Mutating a minibinder against bacterial phosphoadenosine phosphosulfate reductase

Target sequence: MPRAQQQHMVPVQTMVDEAIDFIRAHEPPEGYFVAFSGGKDSIVMLELVRMAGVRHQAFYSATGIDPPEVVQFIRNQYPDVKWLRPKMTFWEGIRRHQPPFRMRRWCCDVLKKDPSKHIPLKSRCVGIRAEESVRRAARDRIDHAKLKQILFKPIFDWREWHVWDFIDGLGLAYPSLYDEGFDRIGCIICPFLCGKNTARIMRHKNRWPGSYRVFEKVVTDWWLNYRTEKQKKLYPEQCPEDYIRAWYRGFE

Starting binder sequence: SRERVREFIGWLKGRIATAEKFLAEYQKEYRETGSQEALRFTHNLQRRLRYLRTSLAQRQALLQ

Backbone model:
């Protein structure tokens, strides 16, 4: 089916003007919380919030397992962004819970969501785009969340090419990982990287071997010394090396 | 201004050169190993290069 008449060709300036109007229309008296990750979508969103001239504060949830290139980028290029730290590290979380897996990603709550719970800014801008997934497309652009928070998605209808055209058109800095061919920026150790074909997670391990060395050491220590009796029964007759291999394969 | 446009053209050319370098490396990796991750990175960089080259052409037209 030809898509020529659907080419998506709302000009970037129209998308920019609409996003700025959206941000201004919903400005709360206390200002916005702006979620900032250093990824391309959050860079564009923060720039639009700044162009809108509204009251806001941007926050970075420093997970401790983001790429060091992204951490340095945020420090150097976005010094006004405030850093939120979790109550426990990813490594401490493994000891307390277990290595995270697809169905129980406690790390997203502990490292990303929980550190901002006490920030009294209820209107929150997030760089979510519908194009990223069916799940994200199914949610509303103004999304009522827990704790009386309201999520505002200024670039919800933006396509990837709109994002890059805005960045390139303004010469905005971005993490060097995009130049290396990464299309998403996120935790370097994540269950979503796991699978029967381990090529994806092995590329991360090869790119950031120090972090994976720590991960394997912490998982080994958990397996030997911190498993509950229930957990020991779930994984009988394995050694920690066999568990780590199974984890990389997503238990498939 | 034309000077600002020339600066952006230079910046875009730098981005293109970097992306082309990594693209060649992943294409070589895919040829030598068959890595599906190298192929995925190839496709990511080809898509990014399409965007960059479009932006470059638009900026070059402003100087004509």
């Amino acid at each position: 089916m030809p898509r020529a008449q659907q080419q998506h060709m709302v000009p970037v300036q129209t998308m920019v003007d609409e996003a700025i109007d959206f941000i201004r229309a919903h400005e709360p008296p206390e200002g916005y919380f702006v979620a900032f990750s250093g990824g391309k979508d959050s860079i564009v969103m923060l720039e639009l919030v700044r162009m809108a001239g509204v009251r806001h504060q941007a926050f970075y949830s420093a997970t401790g397992i983001d790429p060091p290139e992204v951490v340095q980028f945020i420090r150097n290029q976005y010094p006004d962004v405030k850093w939120l730290r979790p109550k426990m590290t990813f490594w401490e979380g493994i000891r307390r819970h277990q290595p995270p897996f697809r169905m129980r990603r406690w790390c997203c709550d502990v490292l990303k969501k929980d550190p901002s719970k006490h920030i009294p800014l209820k209107s929150r801008c997030v760089g979510i785009r519908a194009e990223e997934s069916v799940r994200r497309a199914a949610r509303d652009r103004i999304d009522h969340a827990k704790l009386k928070q309201i999520l505002f998605k200024p670039i919800f209808d933006w396509r990837e090419w709109h994002v890059w055209d805005f960045i390139d058109g303004l010469g905005l800095a971005y993490p060097s990982l995009y130049d290396e061919g990464f299309d998403r920026i996120g935790c370097i150790i994540c269950p979503f990287l796991c699978g029967k074909n381990t090529a994806r997670i092995m590329r991360h391990k090869n790119r950031w071997p120090g972090s994976y060395r720590v991960f394997e050491k912490v998982v080994t220590d958990w397996w030997l010394n911190y498993r509950t009796e229930k957990q020991k029964k779930l994984y009988p007759e394995q050694c920690p090396e066999d568990y780590i291999r199974a984890w990389y394969r997503g238990f498939e | 201004s034309r000077e600002r446009v020339r600066e952006f053209i230079g910046w875009l050319k730098g981005r293109i050169a970097t992306a082309e370098k990594f693209l060649a490396e992943y294409q070589k990796e895919y040829r030598e190993t068959g890595s599906q991750e190298a192929l995925r990175f190839t496709h990511n960089l080809q898509r990014r290069l399409r965007y960059l080259r479009t932006s470059l052409a638009q900026r070059q037209a402003l100087l004509q």

The site on the reductase is largely helical and acidic. Target E160, D168, D179, E180 and D183 lie among the aromatic W161, W164, Y174 and F182, while R200 and R203 add a basic patch. The 64-residue binder meets this surface with two helices. The structures and all effects on binding described here come from a computational model, not from experiments. Each mutant is made from and compared with the running best, initially the starting design.

1. F22Y/L52Y gives a large predicted loss. On helix 1, Y22 rests against target E180 as the phenylalanine does. On helix 2, L52 only grazes target D168, whereas Y52 hydrogen bonds to target Y174 and D179. Elsewhere, binder R47 loses its packing against target E160, and binder R59 its hydrogen bond to the backbone of target G169. New hydrogen bonds need not make a better interface, though the two mutations cannot be judged separately here.

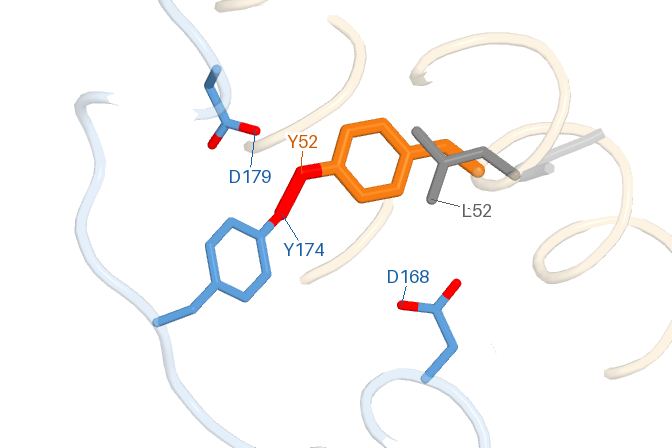
L52Y beside target D168, Y174 and D179, with the old side chain gray, the new one orange and target residues blue. Dashes in these pictures mark polar contacts in a single prediction; the description keeps to bonds found in a majority of the models.

2. F22K/Y51N is expected to hurt binding greatly. Binder Y51 hydrogen bonds to target E160 and lies against E160, W161 and W164; the smaller, polar asparagine keeps only W164. Binder R47 also stops packing against target E160, while K22 still touches target E180. Two aromatic rings go at once, and either or both could matter.

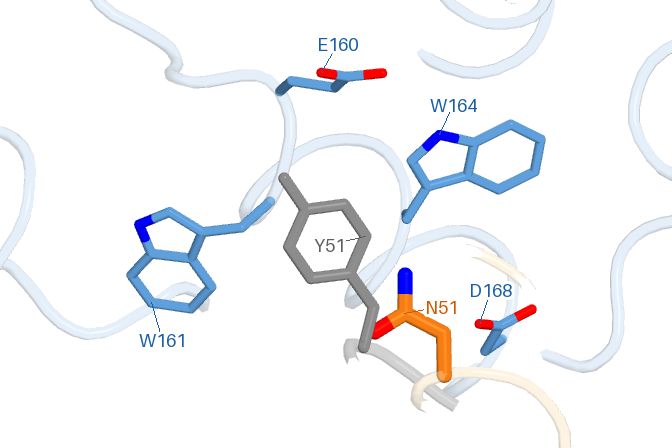
Y51N with target E160, W161, W164 and D168.

3. For L45H, the predicted effect is strongly negative. The leucine on helix 2 sits against target E180 and G181, and the model cannot place the histidine reliably. A rigid, polar ring may fit poorly this close to the target backbone, but there are no dependable new contacts to confirm that.

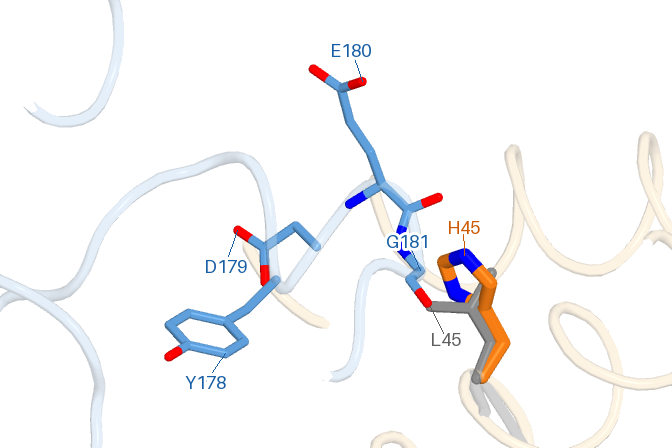
L45H with target Y178, D179, E180 and G181.

4. Y26N is predicted to boost binding and becomes the running best. The helix 1 tyrosine hydrogen bonds to the backbone of target E180, whereas asparagine bonds to target R203, and binder F41 gains contact with E180. An amide oxygen is a good partner for arginine, and the shorter side chain may let its neighbours settle closer.

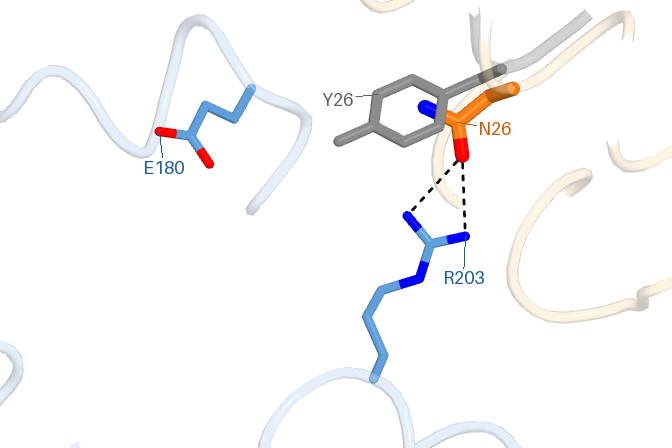
Y26N with target E180 and R203.

5. E37K is predicted to diminish binding sharply. The glutamate, early in helix 2, lies against target A199, R200 and R203, while the lysine's placement is uncertain. A plausible cause is repulsion from the two arginines: the site is acidic overall, but this corner is positive.

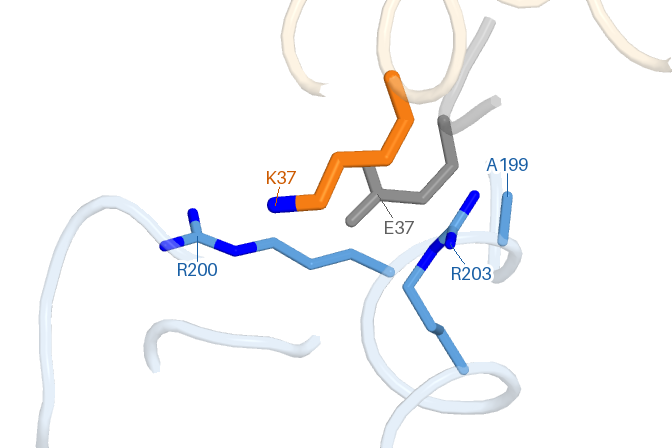
E37K with target A199, R200 and R203.

6. F22L/R40K brings a large predicted loss. Leucine keeps the contact with target E180, though without a flat ring. K40 loses the arginine's salt bridge to target D183 and stays near the positive target R200. Binder R48 gains a salt bridge to target D179 and binder S55 a contact with target D168, evidently without compensating. This mutant alone cannot apportion the loss.

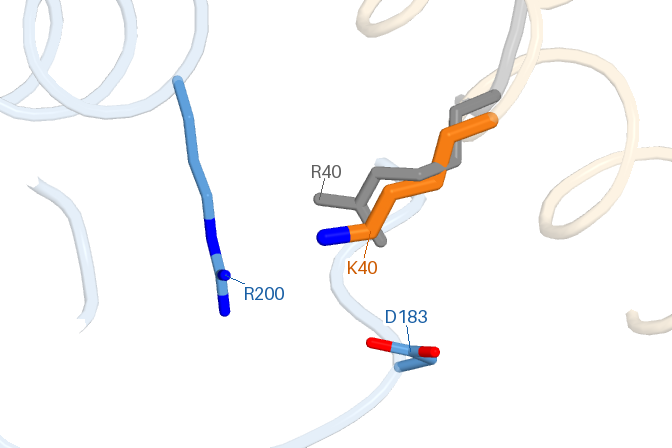
R40K with target D183 and R200.

7. N44E is expected to hurt. The helix 2 asparagine hydrogen bonds to the backbone of target G181 and fits against G181 and D183. Glutamate keeps that packing but loses the bond, and it brings negative charge near target E160 and D183, which probably repel it. Packing of binder F8 against target D168 and binder R47 against target E160 also disappears.

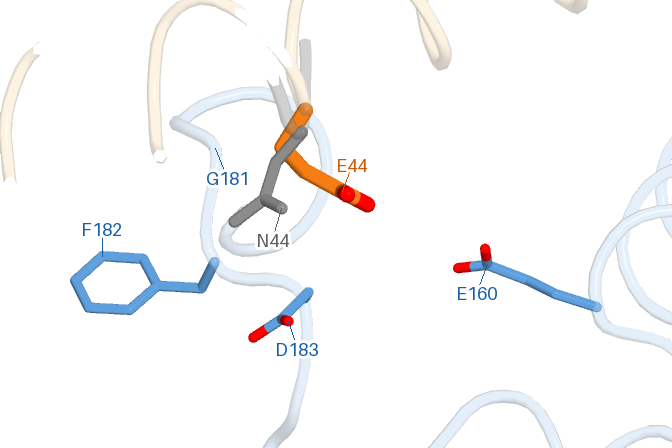
N44E with target E160, G181, F182 and D183.

8. F41Y leaves predicted binding about the same. The ring on helix 2 still covers target G181, F182 and R203, giving up only E180. The added hydroxyl finds no hydrogen bond to the target, and the running best keeps F41.

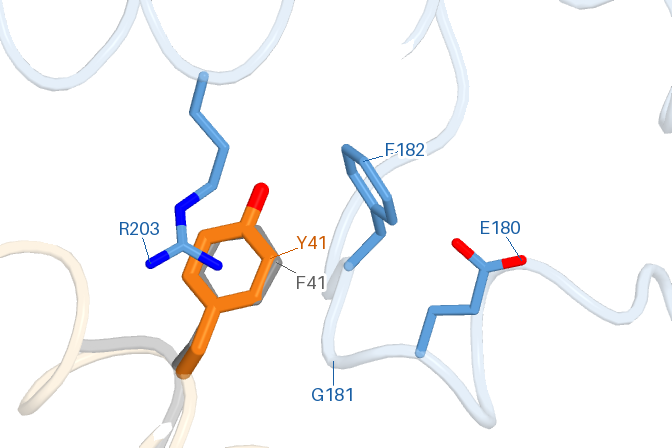
F41Y with target E180, G181, F182 and R203.

9. R15H yields a predicted gain and is carried forward. The helix 1 arginine leans on target Y174 and forms a salt bridge with D179. Histidine both packs against and hydrogen bonds to each of them, although binder R59 loses a bond to the backbone of target D168. A compact polar ring seems to fit this pair better than a long charged chain.

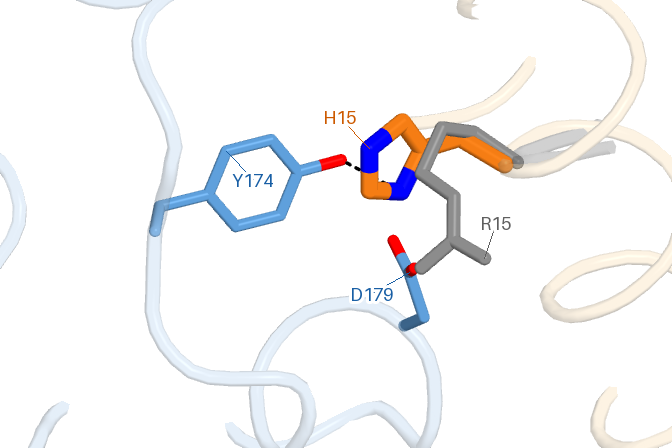
R15H with target Y174 and D179.

10. The predicted effect of F22I is strongly negative. Both side chains touch target E180, so the contacts do not explain the difference. Perhaps a flat ring supplies packing that a branched chain cannot. This single mutation shows that changing F22 can be enough for a large predicted loss, so it may contribute in mutants 1, 2 and 6.

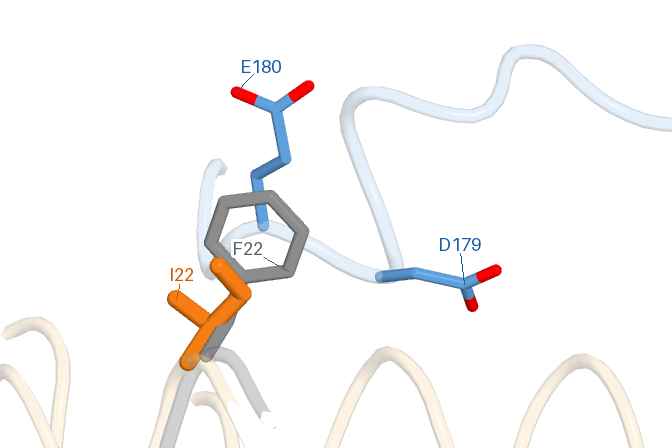
F22I with target D179 and E180.

11. R50M makes no appreciable difference to predicted binding and is not kept. Neither side chain at this helix 2 position holds a lasting contact with the target, so removing the charge presumably costs the interface little.

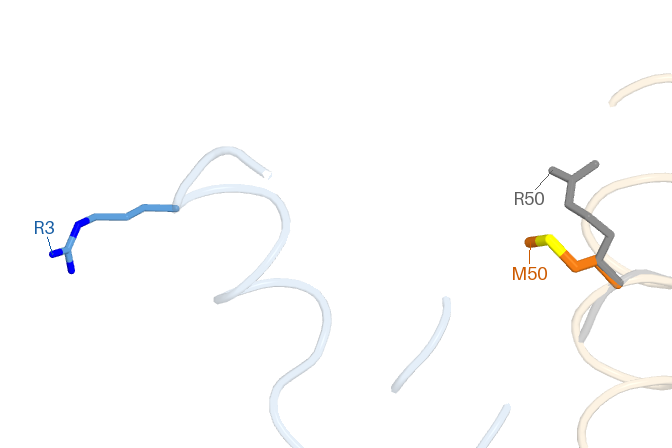
Binder R50M with target R3.

12. R40K on its own is predicted to be neutral, and R40 stays. Lysine again gives up the salt bridge to target D183 while remaining near target R200. That points to F22L as the likelier cause of the loss in mutant 6, although the running best has since acquired H15.

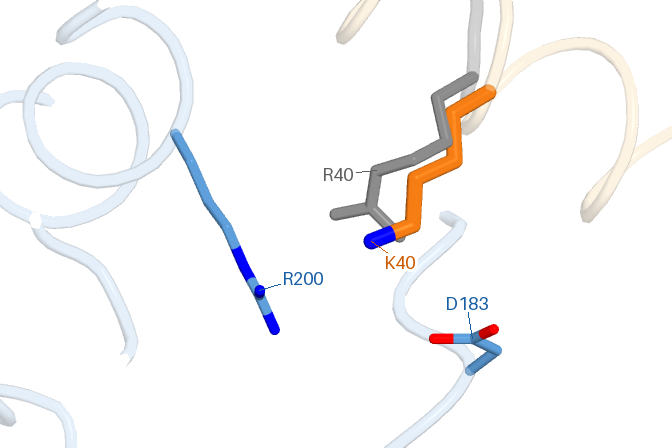
R40K with target D183 and R200.

13. With R40N, expected binding is essentially unchanged, as is the running best. Asparagine makes no persistent target contact, removing both the attraction to target D183 and the like charge near target R200. The two effects may cancel, or both may be small.

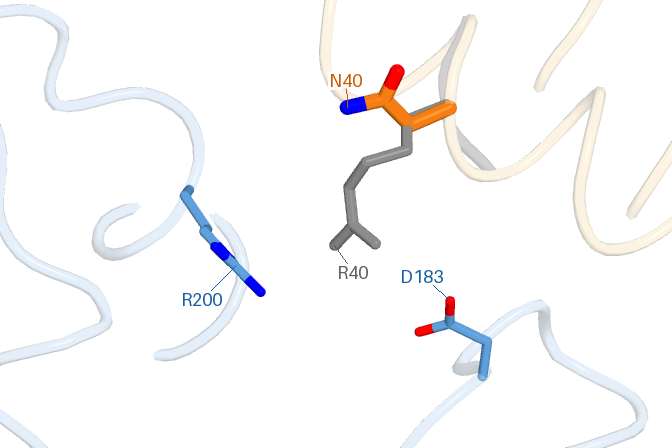
R40N with target D183 and R200.

14. R50H is expected neither to help nor to hurt and is set aside. Histidine, like arginine and methionine, has no stable partner on the target, which suggests that position 50 lies outside the working interface.

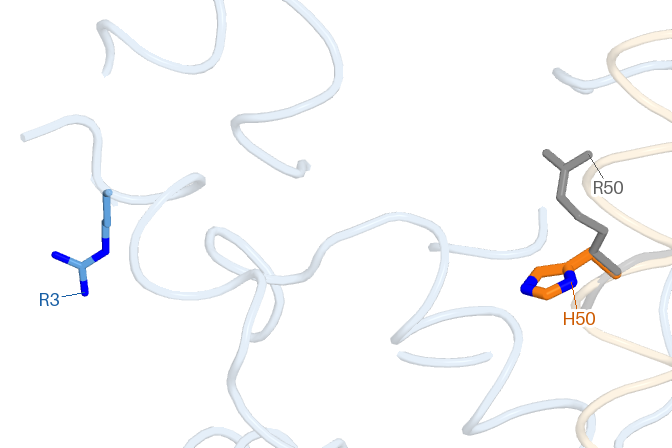
Binder R50H with target R3.

15. F8I/W11Q is expected to help, and both helix 1 mutations join the running best. F8 only brushes target G169 and L170, whereas I8 nestles against L170 and G171. W11 contacts target D168, G171 and Y174, while Q11 hardly reaches G171. Binder R4 gains a hydrogen bond to the backbone of target L170, and binder S55 and R59 gain packing against target D168 and G169, respectively. Less bulk may let both helices seat better, but neither mutation can be credited alone.

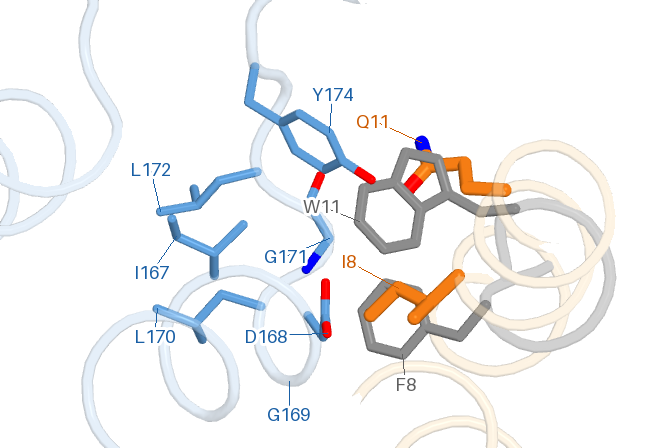
F8I/W11Q with target I167 through L172 and Y174.

16. Y51L has a neutral predicted effect, so Y51 remains. Leucine keeps the contacts with target W161 and W164 but loses the hydrogen bond and packing with E160, against which binder R47 also stops packing. Nonpolar cover for both tryptophans may be what counts. The asparagine of mutant 2 reaches only one, though F22K clouds that comparison.

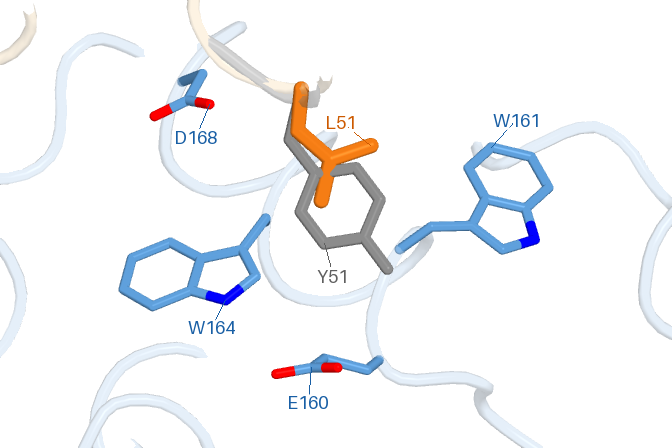
Y51L with target E160, W161, W164 and D168.

17. E37A leaves predicted binding level and is not carried forward. Alanine touches target A199 but no longer reaches R200 or R203. Since the glutamate appears dispensable, the loss with E37K more likely comes from adding a long, positive side chain than from removing a negative one.

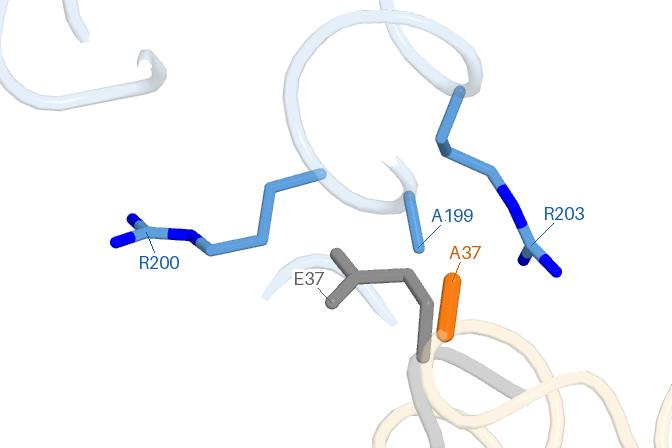
E37A with target A199, R200 and R203.

18. H15N produces no clear predicted change, and H15 stays. Asparagine retains the hydrogen bond to target Y174 but loses the bond to D179 and the packing against both. Binder L45 now touches target D179 and binder R48 forms a salt bridge with it, which may compensate. Histidine and asparagine share a compact shape and the bond to Y174, both of which the original arginine lacks.

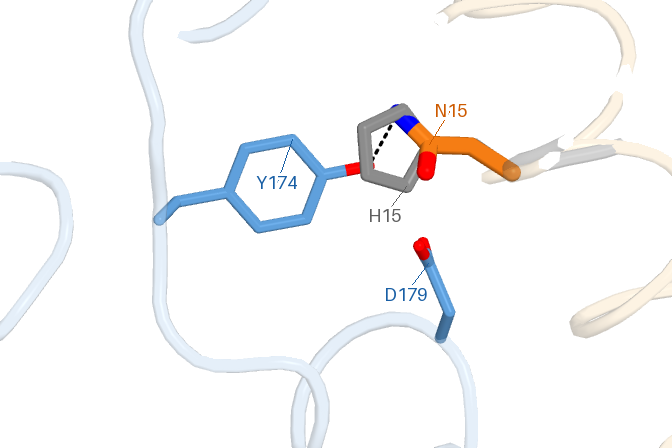
H15N with target Y174 and D179.

The best design overall is mutant 15, which carries F8I/W11Q/R15H/Y26N and shows a large predicted gain over the start, with a confidently modelled interface.

Final binder sequence: SRERVREIIGQLKGHIATAEKFLAENQKEYRETGSQEALRFTHNLQRRLRYLRTSLAQRQALLQ

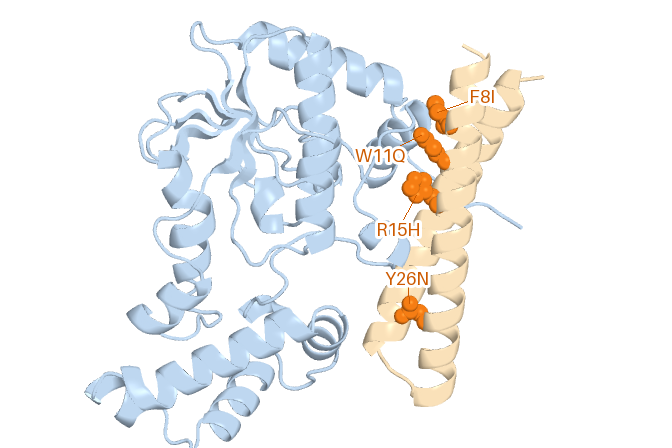
The final complex, with the target pale blue, the binder pale orange and side chains that differ from the start as orange spheres.

Around target E180 and G181, the predictions favor phenylalanine at binder position 22, leucine at 45, a hydrogen-bonding asparagine at 44, and either phenylalanine or tyrosine at 41. They favor compact polar residues on helix 1: histidine or asparagine at 15 for target Y174, and asparagine at 26 for target R203. Binder I8 and Q11, as a pair, suit the stretch around target L170 and G171, while tyrosine or leucine at 51 covers target W161 and W164. Binder E29, R47 and R48 form modelled salt bridges to target R203, E160 and D168, respectively, but no mutant tests them directly.

Binder positions 40 and 50 accept the single substitutions tried, and 37 accepts alanine. The predictions argue against replacing F22, putting histidine at 45, or introducing a charge that matches its surroundings at 37 or 44, whether lysine beside the target's arginines or glutamate beside its acidic residues.